# Side-chain replacements in a minibinder against signal peptidase I

The binder covers one face of a helix near the N-terminus of a Bacillales signal peptidase I sequence, plus parts of the neighboring strands. This surface has a hydrophobic middle flanked by charged residues.

Target sequence: MHDLTQVMSAVIQRTGKIELPSAGISMYPLIKEGNVSTFLSMQREELKLGDICLFVTDQGALIGHRLYAVKQDGSKELFIFKGDTCYEPDDPVPFTSILGRWSGVRRNNHFQAANHWRSMLLAVLALRVPKWHKVIRWCAVKNERSM

Starting binder, 94 residues: MTEKERAIRARLAVEINALRKAAAMYAKNPSMISKEFRRALLQLARAIYKQDKDYMTKEQKRQMREAARILALARTAEDEDIFDEDFEAFVKED

Here is the predicted structure of the unmutated complex.
């Protein structure tokens, strides 16, 4: 598990990017199961609330979720991520656990960049509308059952 | 040995060991590694080779060749851009 994290970090550091398939519904409808996301290396100064990042949890799991808050714990910053369809945020992580920032998703033959208006609108809804996660989770579960 | 050289060699040790372990995991159970991640591991091997081959030990080269060969067992047409002439010759070397 630690070694896979080191390899993923090495891929991003050496090539500047990594492309990974998504599983599950946590970032529905922006990112659907089977879509391929691109994550790019970035500096701390580039990171903003609403960005989606690839990070490693305390348990060594690799997760791509949205940044909802940054809090100060003594001299260290802690980053709080949450999936768009999720009620509970993920456990806070330090910046060193964040491997890359989402730059877009490929759906079939179409690429939607993170700065596309649709992507930005979903970020605003996720950050500003308290129960938005409920609406989109209901839609995601319904869509999954119709497949 | 310079400070820069030492840093490069330290990074290589970490990266090649991690790549070796990932390839071993793939060899034991291919379903544990997605096709996208398998390709990313091959791209990593190529990048290490292109950038730092002159700093690799004989043993590190052997380990990287073995890892790349394992990951390439499922090689598809999509992987062809990774295997330029230079990298392919390296991977096929004794």
């Amino acid at each position: 598990m630690h070694d896979l994290t080191q390899v993923m970090s090495a891929v991003i550091q050496r090539t500047g990017k990594i492309e990974l398939p998504s599983a599950g519904i946590s970032m529905y409808p922006l990112i659907k199961e089977g879509n391929v996301s691109t994550f790019l290396s970035m500096q701390r100064e580039e990171l903003k609330l609403g960005d989606i990042c690839l990070f490693v949890t305390d348990q060594g799991a690799l997760i791509g979720h949205r940044l909802y808050a940054v809090k100060q714990d003594g001299s260290k910053e802690l980053f709080i991520f949450k999936g768009d369809t999720c009620y509970e945020p993920d456990d806070p992580v330090p910046f060193t656990s964040i491997l890359g920032r989402w730059s877009g998703v490929r759906r079939n033959n179409h690429f939607q960049a993170a700065n596309h208006w649709r992507s930005m609108l979903l970020a605003v809804l996720a950050l500003r509308v308290p129960k938005w996660h409920k609406v989109i989770r209901w839609c995601a579960v319904k869509n999954e059952r119709s497949m | 040995m310079t400070e820069k050289e030492r840093a490069i060699r330290a990074r290589l040790a970490v990266e090649i060991n991690a790549l070796r372990k990932a390839a071993a995991m793939y060899a034991k159970n291919p379903s544990m590694i997605s096709k996208e991640f398998r390709r990313a591991l091959l791209q990593l091997a190529r990048a290490i080779y292109k950038q730092d081959k002159d700093y690799m030990t004989k043993e590190q080269k052997r380990q990287m060749r073995e890892a790349a060969r394992i990951l390439a067992l499922a090689r598809t047409a999509e992987d062809e851009d990774i295997f330029d002439e230079d990298f392919e010759a390296f991977v096929k070397e004794d």

All structures and binding effects here are computational predictions, with no experimental measurements behind them. Each design makes one replacement in the parent, the best binder so far.

## Ala40Gly

Problem: Binder Ala40, in helix 2, rests against target Val11. What happens without its methyl group?

Solution: Predicted binding is much stronger, and this design becomes the parent. Gly40 only grazes Val11, so added contact here cannot explain the gain. Perhaps the helices settle together more comfortably.

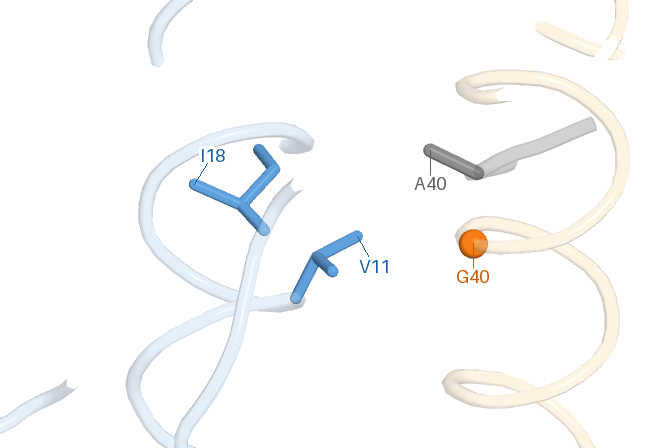
Ala40Gly near target Val11 and Ile18, with the old side chain gray, the new one orange and target residues blue. Throughout, dashed lines are the polar contacts of just the one model drawn; only those that persist from model to model count as bonds in the text.

## Ala47Leu

Problem: Binder Ala47, in helix 2, touches target Arg14. How does leucine compare?

Solution: It is predicted to weaken binding greatly. Leu47 reaches target Arg14 and Thr15, but binder Arg11 and Glu15 lose their packing against Arg14, and binder Gln51 loses its hydrogen bond to that residue's backbone. The bulk probably disturbs this cluster. Ala47 stays.

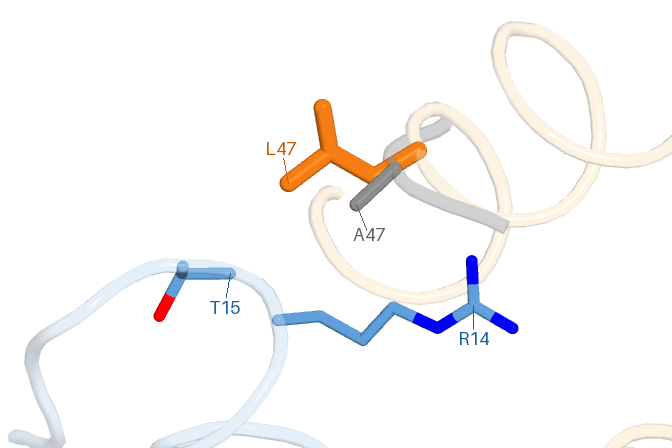
Ala47Leu beside target Arg14 and Thr15.

## Asp52Asn

Problem: Binder Asp52, in helix 2, forms a salt bridge with target Arg14. What does a neutral amide do?

Solution: The replacement is computed to be highly unfavorable, so Asp52 remains. No reliable pose emerges. Since asparagine has nearly the same shape, the missing charge is the likely cause.

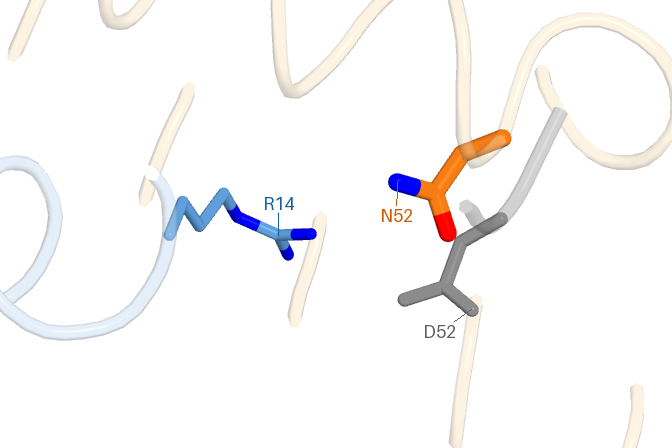
Asp52Asn with target Arg14.

## Glu15Asp

Problem: Binder Glu15, in helix 1, lies against target Ala10 and Arg14, forming a salt bridge with the latter. What follows from shortening it?

Solution: This is predicted to strengthen binding and is carried forward. Asp15 gives up the packing but keeps the bridge, while binder Ala22 gains contact with target Val7. The shorter acid may let helix 1 sit closer.

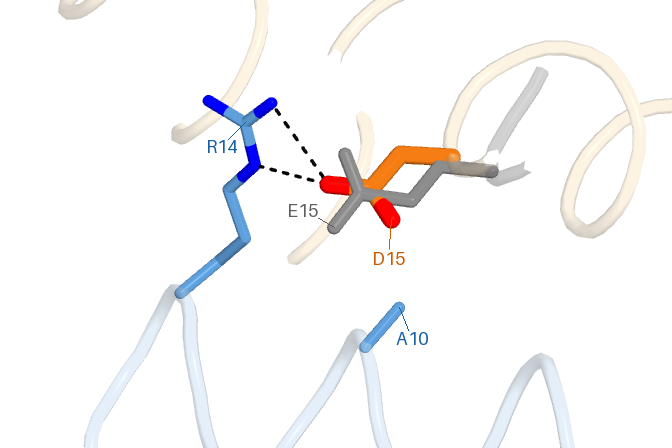
Glu15Asp near target Ala10 and Arg14.

## Ala18Leu

Problem: Binder Ala18, in helix 1, meets target Gln6 and Val7. How does a larger hydrophobic residue fare?

Solution: The design severely underperforms in silico and is dropped. Its placement is uncertain, but leucine plausibly lacks room between the helices.

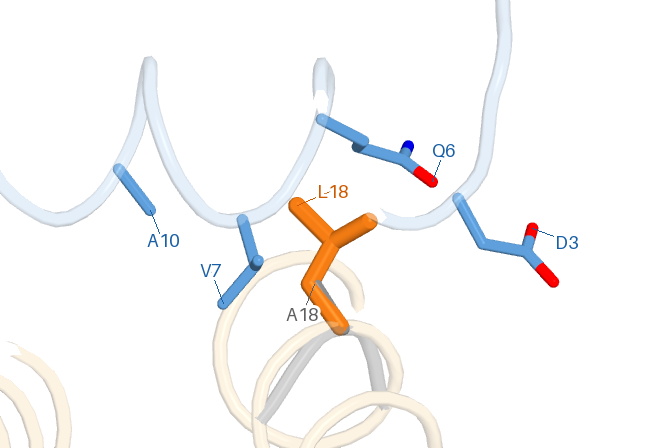
Ala18Leu laid onto the parent's pose, with target Gln6, Val7 and Ala10.

## Ala22Tyr

Problem: One turn along, binder Ala22 contacts target Val7. What is the effect of an aromatic ring?

Solution: Predicted binding is far weaker, so alanine stays. The model gives no dependable arrangement, possibly because tyrosine crowds another close approach.

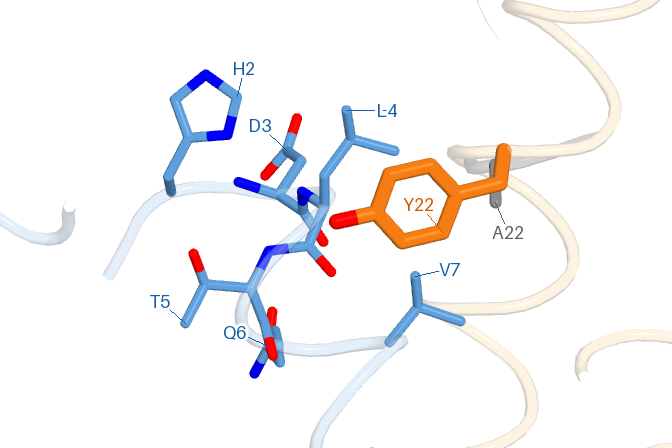
Ala22Tyr laid onto the parent's pose, with target Asp3, Leu4, Gln6 and Val7.

## Glu36Ile

Problem: Binder Glu36, in helix 2, lies against Glu19 and Val36 on the target's strands. Does isoleucine help or hurt?

Solution: It is expected to hurt greatly and is discarded. Ile36 keeps both contacts and adds target Pro21, so the contacts do not explain the loss.

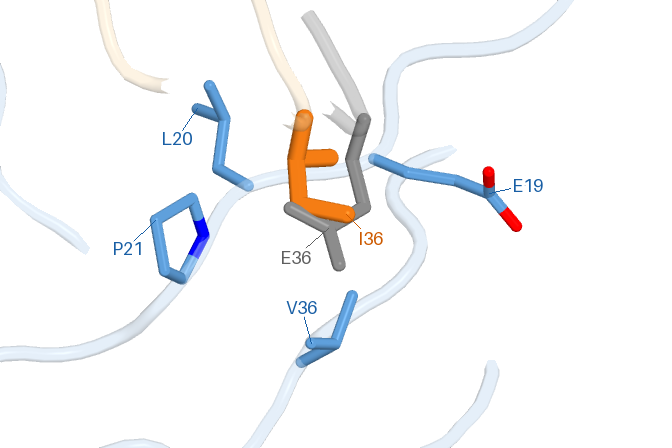
Glu36Ile among target Glu19, Pro21 and Val36.

## Gln43His

Problem: Binder Gln43, in helix 2, just brushes target Thr15. What changes with histidine?

Solution: The replacement is computed to be unfavorable, and Gln43 remains. His43 makes similarly faint contact, leaving the reason unclear.

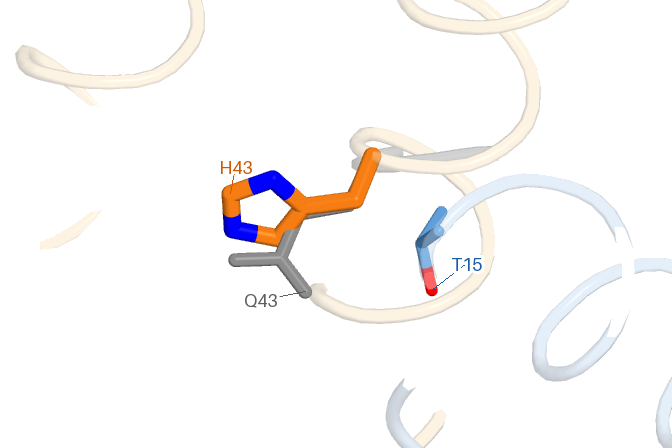
Gln43His beside target Thr15.

## Asp15Leu

Problem: Binder Asp15 pairs with the charge of target Arg14. How does a nonpolar side chain perform here?

Solution: Leucine is predicted to weaken binding sharply, so Asp15 stays. The pose is unresolved. Leucine cannot form the salt bridge that both acids make, which probably accounts for the loss.

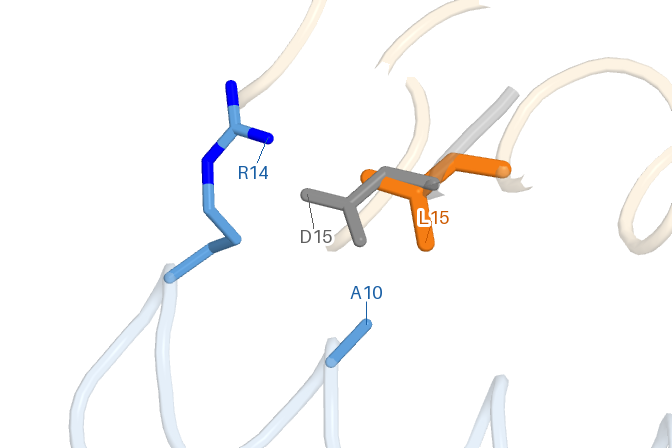
Asp15Leu near target Ala10 and Arg14.

## Met25Tyr

Problem: Binder Met25, in helix 1, leans on target Leu4. What does tyrosine do in its place?

Solution: Predicted binding is much weaker, and methionine is retained. Tyr25 scarcely contacts Leu4, suggesting that a rigid ring fits less well than a flexible chain.

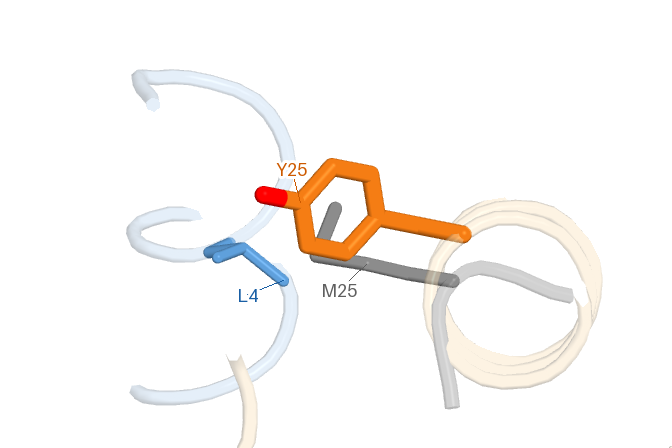
Met25Tyr with target Leu4.

## Glu36Tyr

Problem: Binder Glu36 contacts target Glu19 and Val36. How does an aromatic replacement compare?

Solution: It underperforms in silico by a wide margin. Tyr36 keeps only Val36, and binder Phe37 loses target Ile18. Both replacements tried here remove a charge and reduce flexibility, either of which may matter. Glu36 stays.

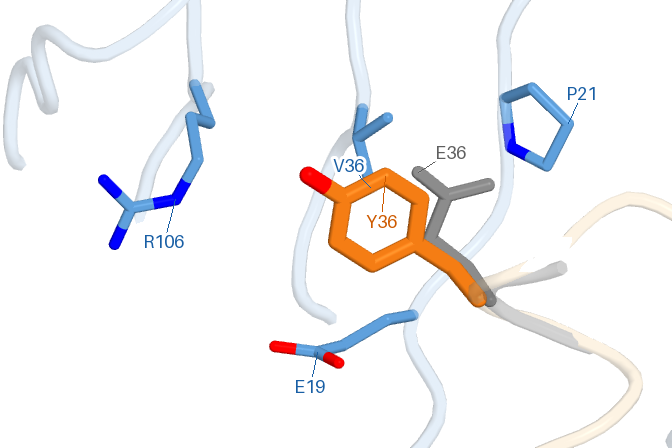
Glu36Tyr among target Glu19, Pro21, Val36 and Arg106.

## Ile33Gln

Problem: Binder Ile33 sits in a loop without lasting target contact. What happens when it becomes polar?

Solution: Glutamine is expected to hurt and is not kept. It also makes no stable contact, but binder Ser34 loses target Pro21, and binder Phe37 trades target Val7 and Ile18 for Leu4. Isoleucine may help position its neighbors.

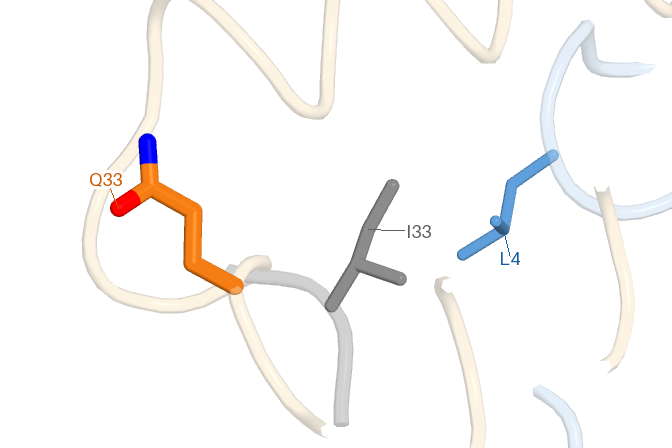
Ile33Gln with target Leu4.

## Phe37Leu

Problem: Binder Phe37, in helix 2, spans target Val7, Met8 and Ile18. How does a smaller hydrophobic residue fare?

Solution: The design outperforms the parent in silico and takes its place. Leu37 retains only Met8, so the contacts offer no clear explanation. Leucine might fit with less strain.

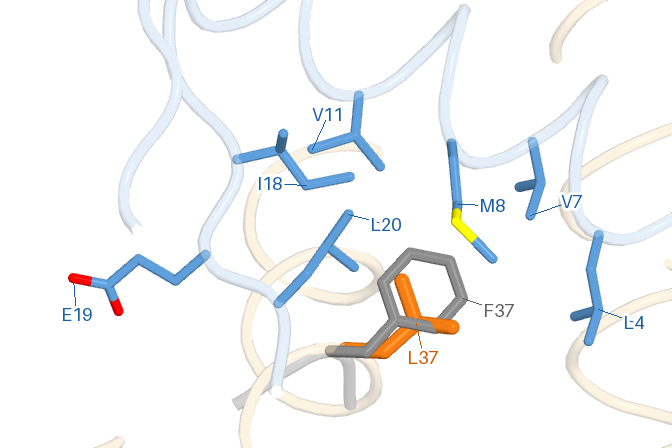
Phe37Leu near target Val7, Met8 and Ile18.

## Ile48Ala

Problem: Binder Ile48, in helix 2, rests against target Arg14. What does trimming it do?

Solution: Predicted binding is essentially unchanged, and the parent keeps Ile48. Ala48 hardly reaches Arg14, binder Gln51 loses its bond to the Arg14 backbone, and binder Ala18 loses target Gln6. Gains elsewhere may compensate: binder Lys21 hydrogen-bonds to Gln6, while binder Leu37 and Leu41 meet target Val7 and Val11, respectively.

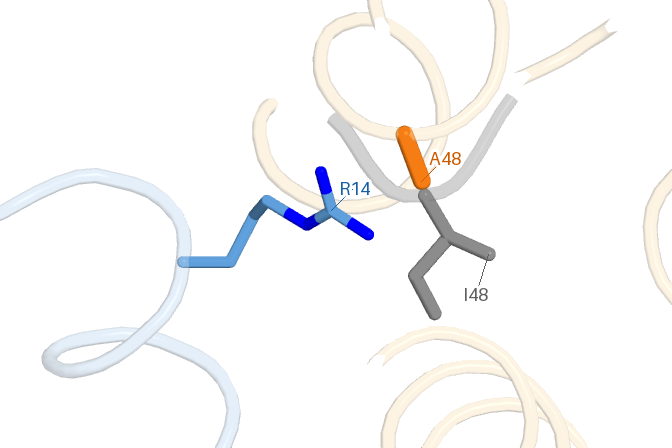
Ile48Ala beside target Arg14.

## Leu12Tyr

Problem: Binder Leu12, in helix 1, lightly touches target Arg14. What comes of placing tyrosine here?

Solution: It is computed to be strongly unfavorable, so leucine remains. Tyr12 packs against Arg14, but binder Arg11 and Ala47 no longer do, and binder Ala18 loses target Gln6. The ring seems to gain its contact at their expense.

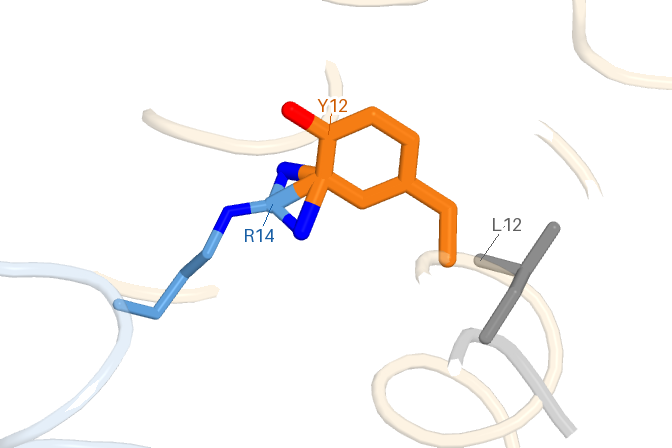
Leu12Tyr with target Arg14.

## Leu12Gln

Problem: With binder Leu12 only skimming target Arg14, how does glutamine compare?

Solution: Predicted binding is weaker, and the parent stands. Gln12 is just as marginal a contact, so the interface shows no evident cause. Leucine may support the binder's own fold.

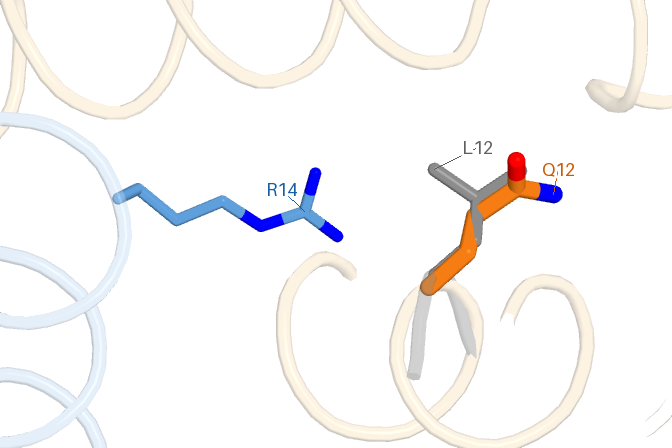
Leu12Gln with target Arg14.

## Ala40Gly, Glu15Asp and Phe37Leu together

The best design carries these three replacements, and its predicted binding is much stronger than that of the starting binder. Its interface is modelled with confidence.

Final binder: MTEKERAIRARLAVDINALRKAAAMYAKNPSMISKELRRGLLQLARAIYKQDKDYMTKEQKRQMREAARILALARTAEDEDIFDEDFEAFVKED

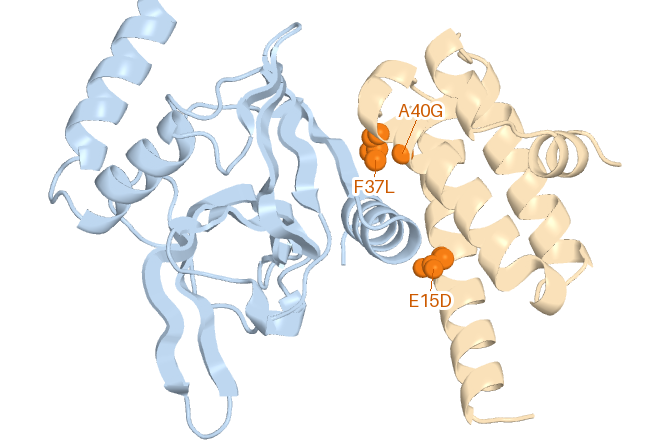
The final complex, with the target pale blue, the binder pale orange and the replacements Glu15Asp, Phe37Leu and Ala40Gly as orange spheres.

## What this target wants

The predictions favor a binder that surrounds target Arg14. Binder Asp15 and Asp52 supply salt bridges, Gln51 adds hydrogen bonds, and Arg11, Leu44, Ala47 and Ile48 provide packing. Positions 15 and 52 favor acids, with aspartate preferred over glutamate at 15, while position 48 tolerates alanine.

Along the target helix, the predictions favor small binder residues at 18, 22, 40 and 47. Nonaromatic hydrophobic side chains cover the nonpolar patch: binder Met25, Leu37, Leu41 and Leu44 meet target Leu4, Met8, Val7 and Val11, respectively. At the edges, binder Lys21 pairs with target Asp3, and binder Ser34 and Glu36 cover the strands.

The computed results argue against neutralizing the acids around target Arg14, enlarging the binder's interface alanines, or placing tyrosine at binder positions 12, 25 or 36. They also favor keeping binder Leu12, Ile33 and Gln43, although these residues make little direct contact with the target.